# Shaping a minibinder against a polymorphic toxin immunity protein

The binder covers a face of beta strands on its target, immunity protein 10 of a polymorphic toxin system. Hydrophobic side chains lie among small polar and charged ones on this face, bordered by loops and a helical stretch.

Target sequence: MSYSLSLRTFVEGSDVPVPLDMDVVRSVLGPYETGDPALTVMEDGWLQFWVRASDGSEAEIFADGSSVLVERPQSGTGVFGIIAELAARLRAVVIDPNNGVFLCDEETYAQLPVAMREDSVSVEMTGEALTAALLGPRSP

Starting binder, 84 residues: SPELEIYKAMLANMQNRYAELYAAVEKDGKEEEKRKKYLKQAEDLLQEAEDVLNEAEEKGISLAHRILNLFFDIFILIYIIKAL

Folding the sequences together gives this model.
């Protein structure tokens, strides 16, 4: 069964996600790419990255200019560290529907739609914090 | 394929959640025009997800990133509608 996360960025006063800085997406993910860089741009215009962190943990990451989709992130603080850096640089919330939680830092929290804030958890954007929040015991 | 069956089950679950939300909005009547605009967007995304699923099955190709992204869009809309 696949496990997926989404990264979306909002601005205060709007409930519609805003476009992402795609230069940031490329600069954060590029150093960890293990796939063929010539295949980064898919036929439908999405970017795709097969990312491997220094601890060997991997994820497949897609982006389309307004969202980042993380598929099957392996259980390792390395790949969650890359996801955390990306979210911090994008000012993005990490959306985890399986755990019913939105993860972000305090600055990003202030920008979320009110509806999302009730199920949001403010964490430091580090691999350790994301790993603990996403793979640890669930809070009621 | 087993992956396609998972996405079909996710789509059916989202369709049920949409139907429940639609009925609640009809009964409540509050902010009806704005809520129905967002409900229309959710309905269109559900239809697009079904179309992408059918395309993936027909062509025997993976369109998982498109399907999953549509589910995240719908997930967000459901949260926004509930807050209005």
């Amino acid at each position: 069964m696949s496990y997926s996360l989404s990264l979306r960025t909002f601005v205060e006063g709007s409930d519609v996600p805003v476009p992402l800085d795609m230069d940031v997406v490329r600069s954060v993910l590029g150093p960890y790419e293990t796939g063929d860089p010539a295949l980064t741009v898919m036929e439908d215009g999405w970017l795709q990255f097969w990312v491997r962190a220094s601890d060997g943990s991997e994820a497949e990451i897609f982006a389309d200019g307004s969202s980042v989709l993380v598929e099957r992130p392996q259980s390792g603080t390395g790949v969650f560290g890359i996801i955390a850096e990306l979210a911090a640089r994008l000012r993005a919330v990490v959306i985890d529907p399986n755990n019913g939680v939105f993860l972000c830092d305090e600055e990003t929290y202030a920008q979320l739609p009110v509806a999302m804030r009730e199920d949001s958890v403010s964490v430091e954007m580090t691999g350790e914090a994301l790993t603990a929040a996403l793979l640890g015991p669930r809070s009621p | 394929s087993p992956e396609l069956e998972i996405y079909k089950a996710m789509l059916a679950n989202m369709q049920n959640r949409y139907a429940e939300l639609y009925a609640a909005v009809e009964k409540d009547g509050k902010e009806e025009e704005k809520r129905k605009k967002y409900l229309k967007q959710a309905e269109d995304l559900l239809q697009e997800a079904e179309d992408v699923l059918n395309e993936a099955e027909e062509k025997g190709i993976s369109l998982a990133h498109r399907i999953l992204n549509l589910f995240f869009d719908i997930f967000i809309l459901i949260y926004i509608i509930k807050a209005l």

All structures and outcomes here are computed by prediction, and none has been measured in a laboratory.

The binder's third helix lies across the site. At one end, H65 meets target M42, W46 and F62. In the middle, F72 rests on the strands and D73 pairs with target R8. At the other end, Y79 reaches target F102 and D119. Target residues are always labelled as such, and all others are the binder's. Each step modifies the template, meaning the best design so far.

## Step 1: I6M+H65I

Under I6M+H65I, predicted affinity for the target goes down sharply, and the template stands. Position 6, in helix 1, gives up only a glancing contact with target M1. Isoleucine at 65 still lies against target W46 and F62 and adds target L69, but it loses target M42 and the histidine's hydrogen bond to target D44. That polar bond may matter, although the two changes are not separated.

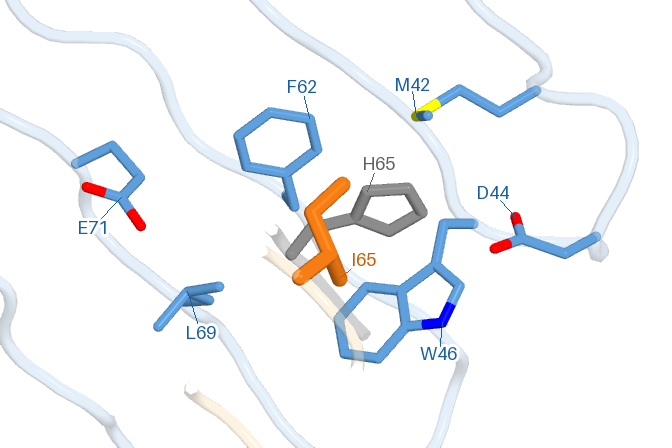
H65I near target M42, D44, W46 and F62, with the old side chain gray, the new one orange and target residues blue. Throughout, dashed lines are the polar contacts of just the one model drawn; only those that persist from model to model count as bonds in the text.

## Step 2: F72Y+I76E+I80L

The F72Y+I76E+I80L variant underperforms the template in predicted binding and is set aside. All three changes are in helix 3. Y72 adds hydrogen bonds to target S4 and L5, E76 forms a salt bridge with target R8, and L80 keeps the contact with target D15. The new bonds may not repay the cost of stripping water from polar groups beside hydrophobic target I95.

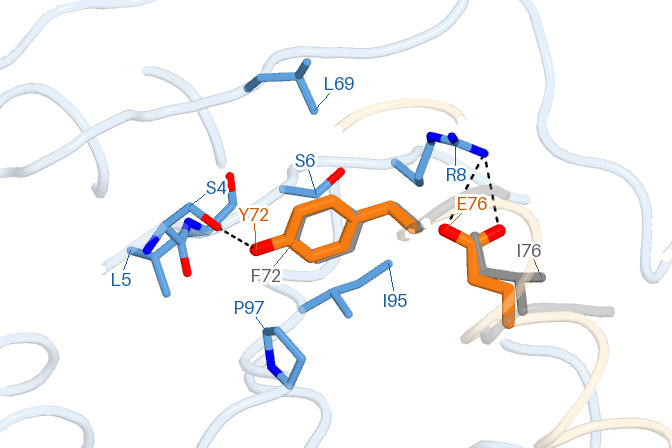
F72Y and I76E among target S4, L5, R8 and I95.

## Step 3: Y22R

With Y22R on the binder, predicted affinity increases, and this variant becomes the template. Neither side chain at this helix 1 position makes steady contact with the target, so the contacts do not explain the gain.

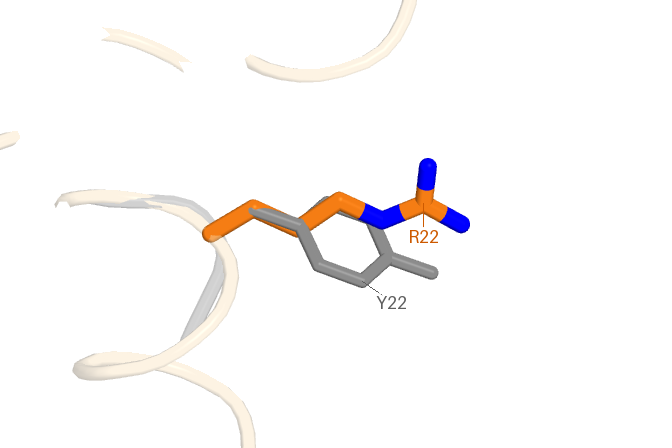
Y22R, with no target residue close enough to draw.

## Step 4: K34L+D73N+A83L

Under K34L+D73N+A83L, computed affinity falls steeply, and the changes are dropped. Leucine at 34, in helix 2, removes a salt bridge to target D15. Asparagine at 73 reduces the salt bridge with target R8 to a hydrogen bond, while L83 touches target A115 as alanine does. Losing the charge pairs is the likeliest cause, though no single change is isolated.

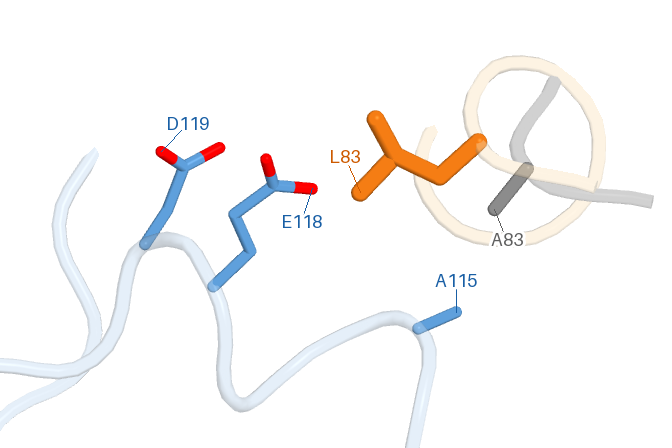
A83L beside target A115, E118 and D119.

## Step 5: H65D+N69Y+A83L

The H65D+N69Y+A83L variant falls far short of the template in predicted binding and is discarded. It cannot be placed reliably on the target, so its contacts are unknown. In the template, H65 hydrogen bonds to target D44, and N69, one turn along helix 3, bonds to target R8 and S67. Aspartate could repel target D44, and tyrosine may be too large for the asparagine's site.

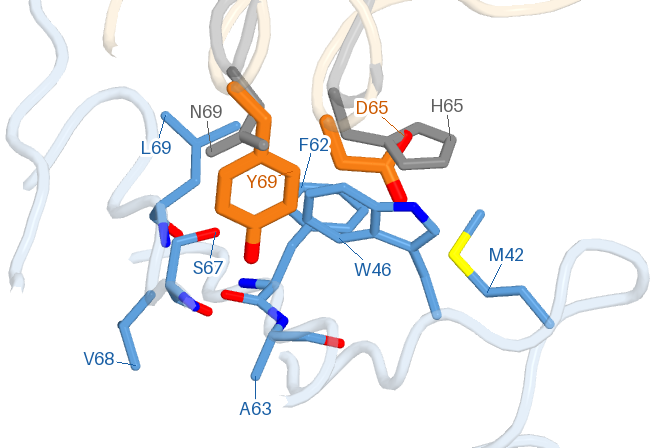
N69Y and H65D laid onto the earlier design's pose, near target M42, W46, F62 and S67.

## Step 6: N54D

With N54D on the binder, expected affinity roughly matches that of the template, which is retained. Neither the amide nor the acid at this helix 2 position holds a contact with the target, consistent with the lack of effect.

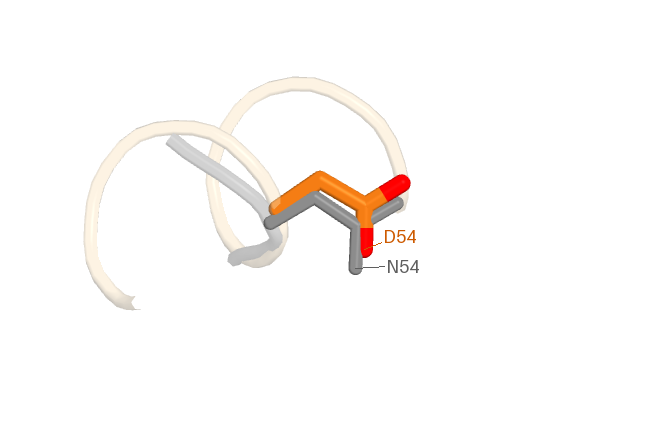
N54D, with no target residue within drawing range.

## Step 7: L53V+F75Y

Under L53V+F75Y, predicted affinity goes up, and both changes enter the template. Position 53, in helix 2, has no lasting target contact before or after. In helix 3, Y75 covers target I95, P97 and F102 just as phenylalanine does, so the patch accommodates a ring bearing a hydroxyl. The contacts do not reveal which change supplies the gain.

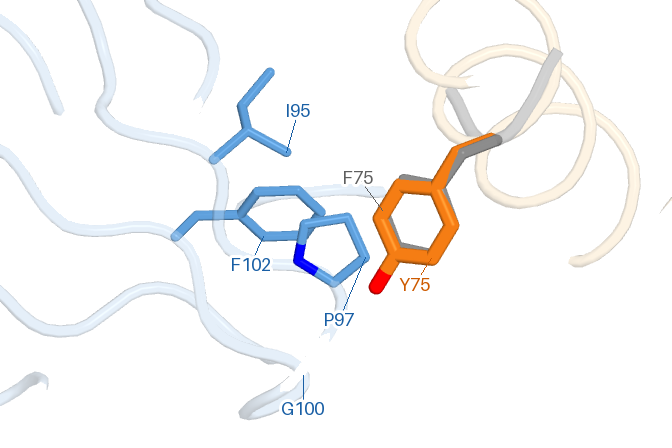
F75Y with target I95, P97, G100 and F102.

## Step 8: R66Y

The R66Y variant underperforms the template in modelled binding and is not kept. R66, in helix 3, grazes target D44 and W46, whereas tyrosine grazes only the latter. Elsewhere, Y38 settles against target D15. One possible reason for the decline is that a positive charge near target D44 helps even without a salt bridge.

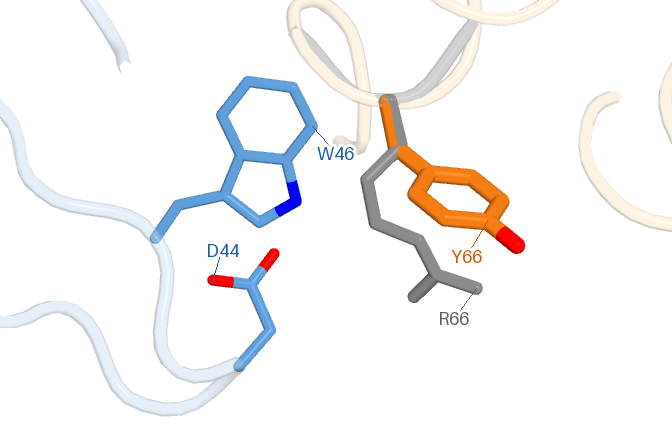
R66Y next to target D44 and W46.

## Step 9: R17K+Y75I

With R17K+Y75I on the binder, predicted affinity decreases, so the template stays. Position 17, in helix 1, engages the target in neither form. Isoleucine at 75 only brushes target P97, giving up the ring's coverage of target I95 and F102. That loss seems to outweigh new contacts from Y38 to target D15 and from N69 to target R8.

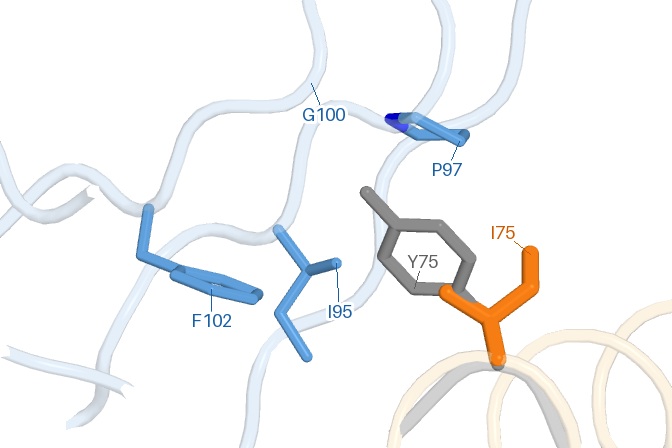
Y75I near target I95, P97 and F102.

## Step 10: Y75L

Under Y75L, computed affinity goes down, and tyrosine is retained. Leucine makes only light contact with target I95 and P97. N69 gains a backbone hydrogen bond with target R8, and I76 reaches target F10, without making up the difference. Together with step 9, this suggests that hydrophobicity alone is insufficient at 75, where a broad ring is better able to span the patch.

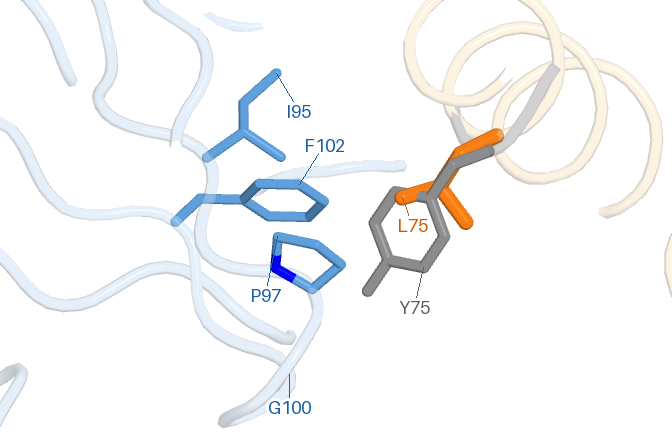
Y75L near target I95, P97 and F102.

## Step 11: R17E

The R17E variant parallels the template in predicted binding and is not adopted. Neither residue has a stable target contact, which may be why this helix 1 position tolerates even a reversal of charge.

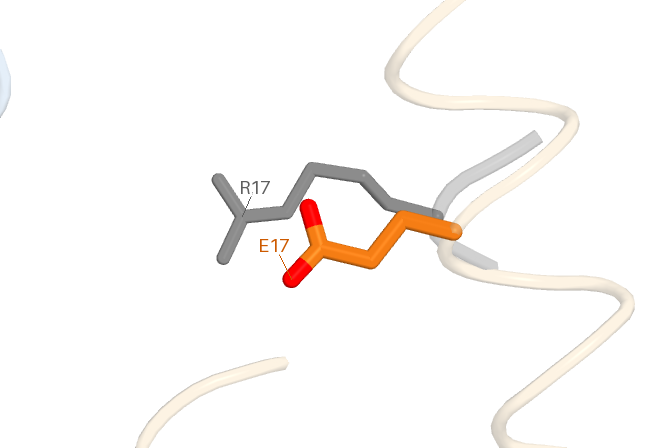
R17E, with no target residue near enough to show.

## Step 12: L68R+Y79I

With L68R+Y79I on the binder, expected affinity stays about level, and the template is unchanged. In helix 3, L68 rests on target L69 and E71. Arginine keeps the first contact, forms a salt bridge with target E71 and hydrogen bonds to target S4. Meanwhile, I79 holds on to target F102 but loses the hydrogen bond to target D119. A gain and a loss may cancel, or both changes may be nearly neutral.

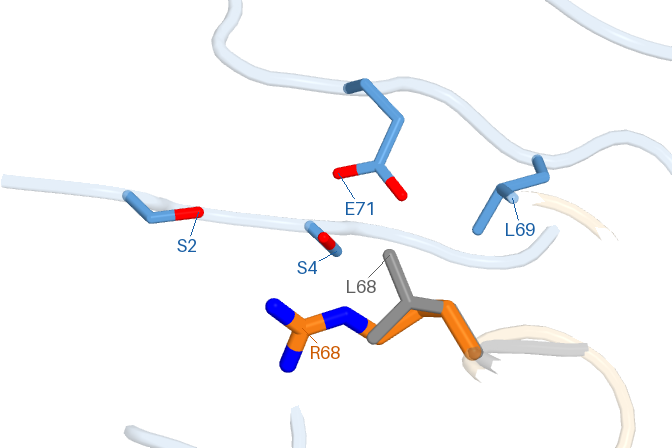
L68R among target S2, S4, L69 and E71.

## Step 13: E31N+N54D+Y79R

Under E31N+N54D+Y79R, predicted affinity goes up greatly, and all three changes join the template. Loop position 31 has no steady target contact either way. R79 stays against target F102 and replaces the hydrogen bond to target D119 with a salt bridge.

Helix 2 now engages the start of the target chain. D54 hydrogen bonds to the backbone of target M1, and E50, V53 and D54 all pack against that residue. In exchange, K34 and Y38 lose their bonds to target D15, and E57 approaches the like charge of target E71. The new patch is a plausible source of the gain, but N54D alone is neutral in step 6, so any benefit from it appears to depend on other changes.

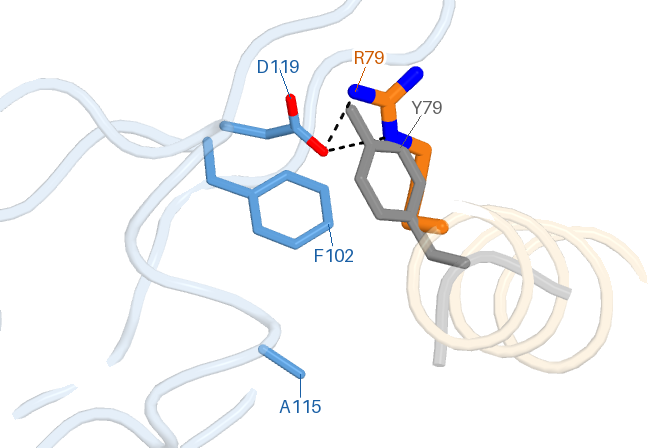
Y79R with target F102, A115 and D119.

## Step 14: S62W+R66N

The S62W+R66N variant trails the template by a wide margin in predicted binding and is rejected. Tryptophan at loop position 62 loses the serine's faint contact with target M42. R66 lies against target W46 in this template, while the shorter asparagine only skims target D44 and W46. E50, V53 and D54 also release target M1, so the penalty may extend well beyond the changed residues.

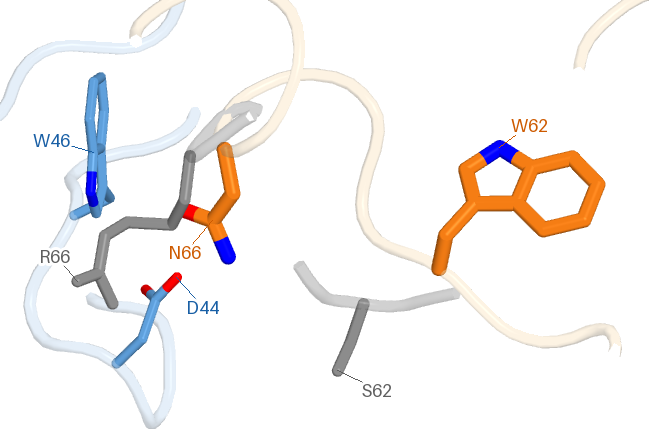
R66N and S62W with target D44 and W46.

## Step 15: E57D

With E57D on the binder, modelled affinity decreases greatly, and glutamate stays. Although close to target E71, E57 in helix 2 forms a salt bridge with target R72. Aspartate has the same charge but is one methylene shorter, and it makes no steady contact. Helix 2 also lets go of target M1, while Y38 returns to target D15. Reach seems to matter here, perhaps because the salt bridge positions the helix.

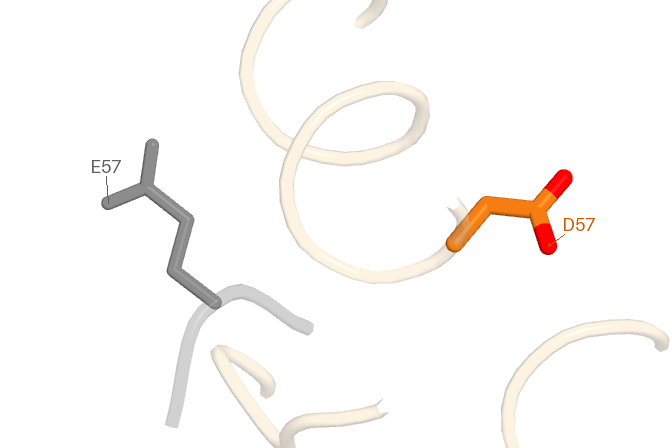
E57D, with the old binder laid onto the new pose and no target residue close enough to draw.

## Step 16: F72Y

Under F72Y, predicted affinity drops sharply, and phenylalanine is kept. This isolates one change from step 2. Tyrosine preserves the packing against target S4, L5, S6, L69, I95 and P97 and adds hydrogen bonds to target S4 and L5, yet helix 2 loses its hold on target M1. Both steps suggest that the hydroxyl carries a cost, whether through burial or by nudging the binder aside.

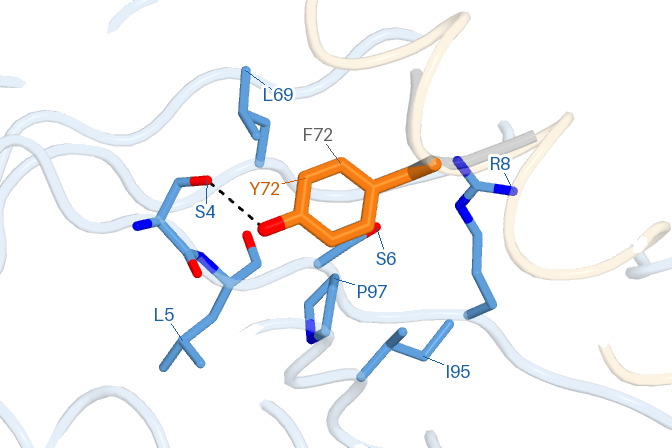
F72Y among target S4, L5, S6, L69, I95 and P97.

## Step 17: L68Y

The L68Y variant greatly underperforms the template in computed binding and is dropped. In this template, L68 touches target M1, S4, L69 and E71. Tyrosine retains only target L69 and E71, and helix 2 again parts from target M1. A rigid ring may fit here less readily than leucine or the flexible arginine of step 12.

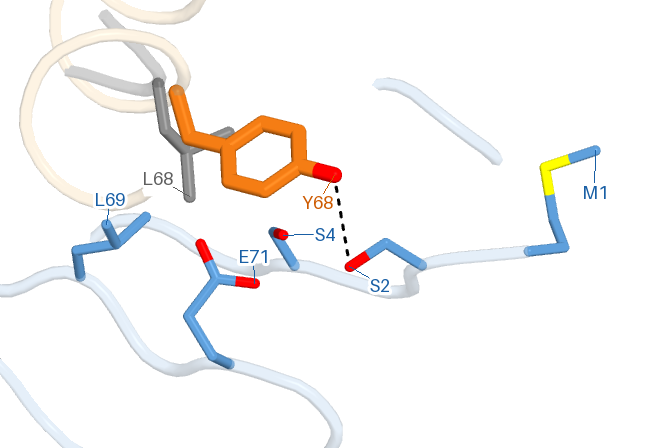
L68Y with target M1, S4, L69 and E71.

## Step 18: R79Y

With R79Y on the binder, predicted affinity roughly matches the template, so arginine remains. Tyrosine lies against target F102, A115 and M116 and trades the salt bridge with target D119 for a hydrogen bond. E57 also gains a hydrogen bond to target S2. This reversal suggests that the large gain in step 13 does not require R79, and points instead to N54D, E31N or both in that setting.

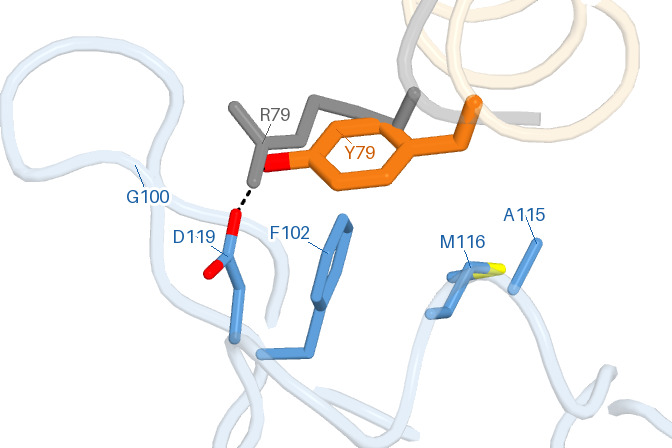
R79Y beside target F102, A115, M116 and D119.

## The resulting design

The best design is the template from step 13, carrying Y22R+E31N+L53V+N54D+F75Y+Y79R. Its predicted binding is far better than that of the starting design, and its interface is modelled with confidence.

Final sequence: SPELEIYKAMLANMQNRYAELRAAVEKDGKNEEKRKKYLKQAEDLLQEAEDVVDEAEEKGISLAHRILNLFFDIYILIRIIKAL

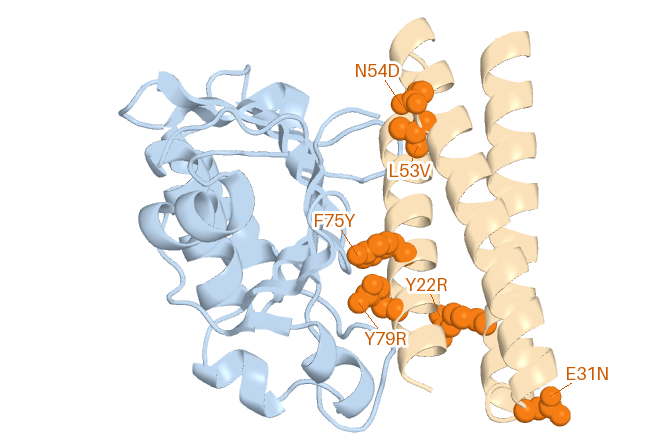
The final complex, with the target pale blue, the binder pale orange and side chains that differ from the start as orange spheres.

## What this target wants from a binder

The predictions favor a helix with a hydrophobic center laid across the target's strands: phenylalanine at 72, an aromatic ring at 75 over target I95, P97 and F102, and leucine at 68. Evidence from combined changes also supports isoleucine at 76, the hydrogen-bonding residues H65 and N69, and an acid at 73 facing target R8. Arginine is preferred at 66, beside target W46, while either arginine or tyrosine serves at 79, opposite target D119.

On helix 2, the predictions favor E50, V53 and D54 gathered around target M1, with a glutamate at 57 long enough to reach target R72. Every variant that loses this patch is predicted to bind much more weakly.

They disfavor tyrosine at 66, 68 or 72, branched aliphatic residues at 75, a shorter acid at 57, and combinations that disturb the polar contacts at 65, 69 and 73. An added hydrogen bond is not enough to improve predicted binding, so each change is best judged by its effect on the whole interface.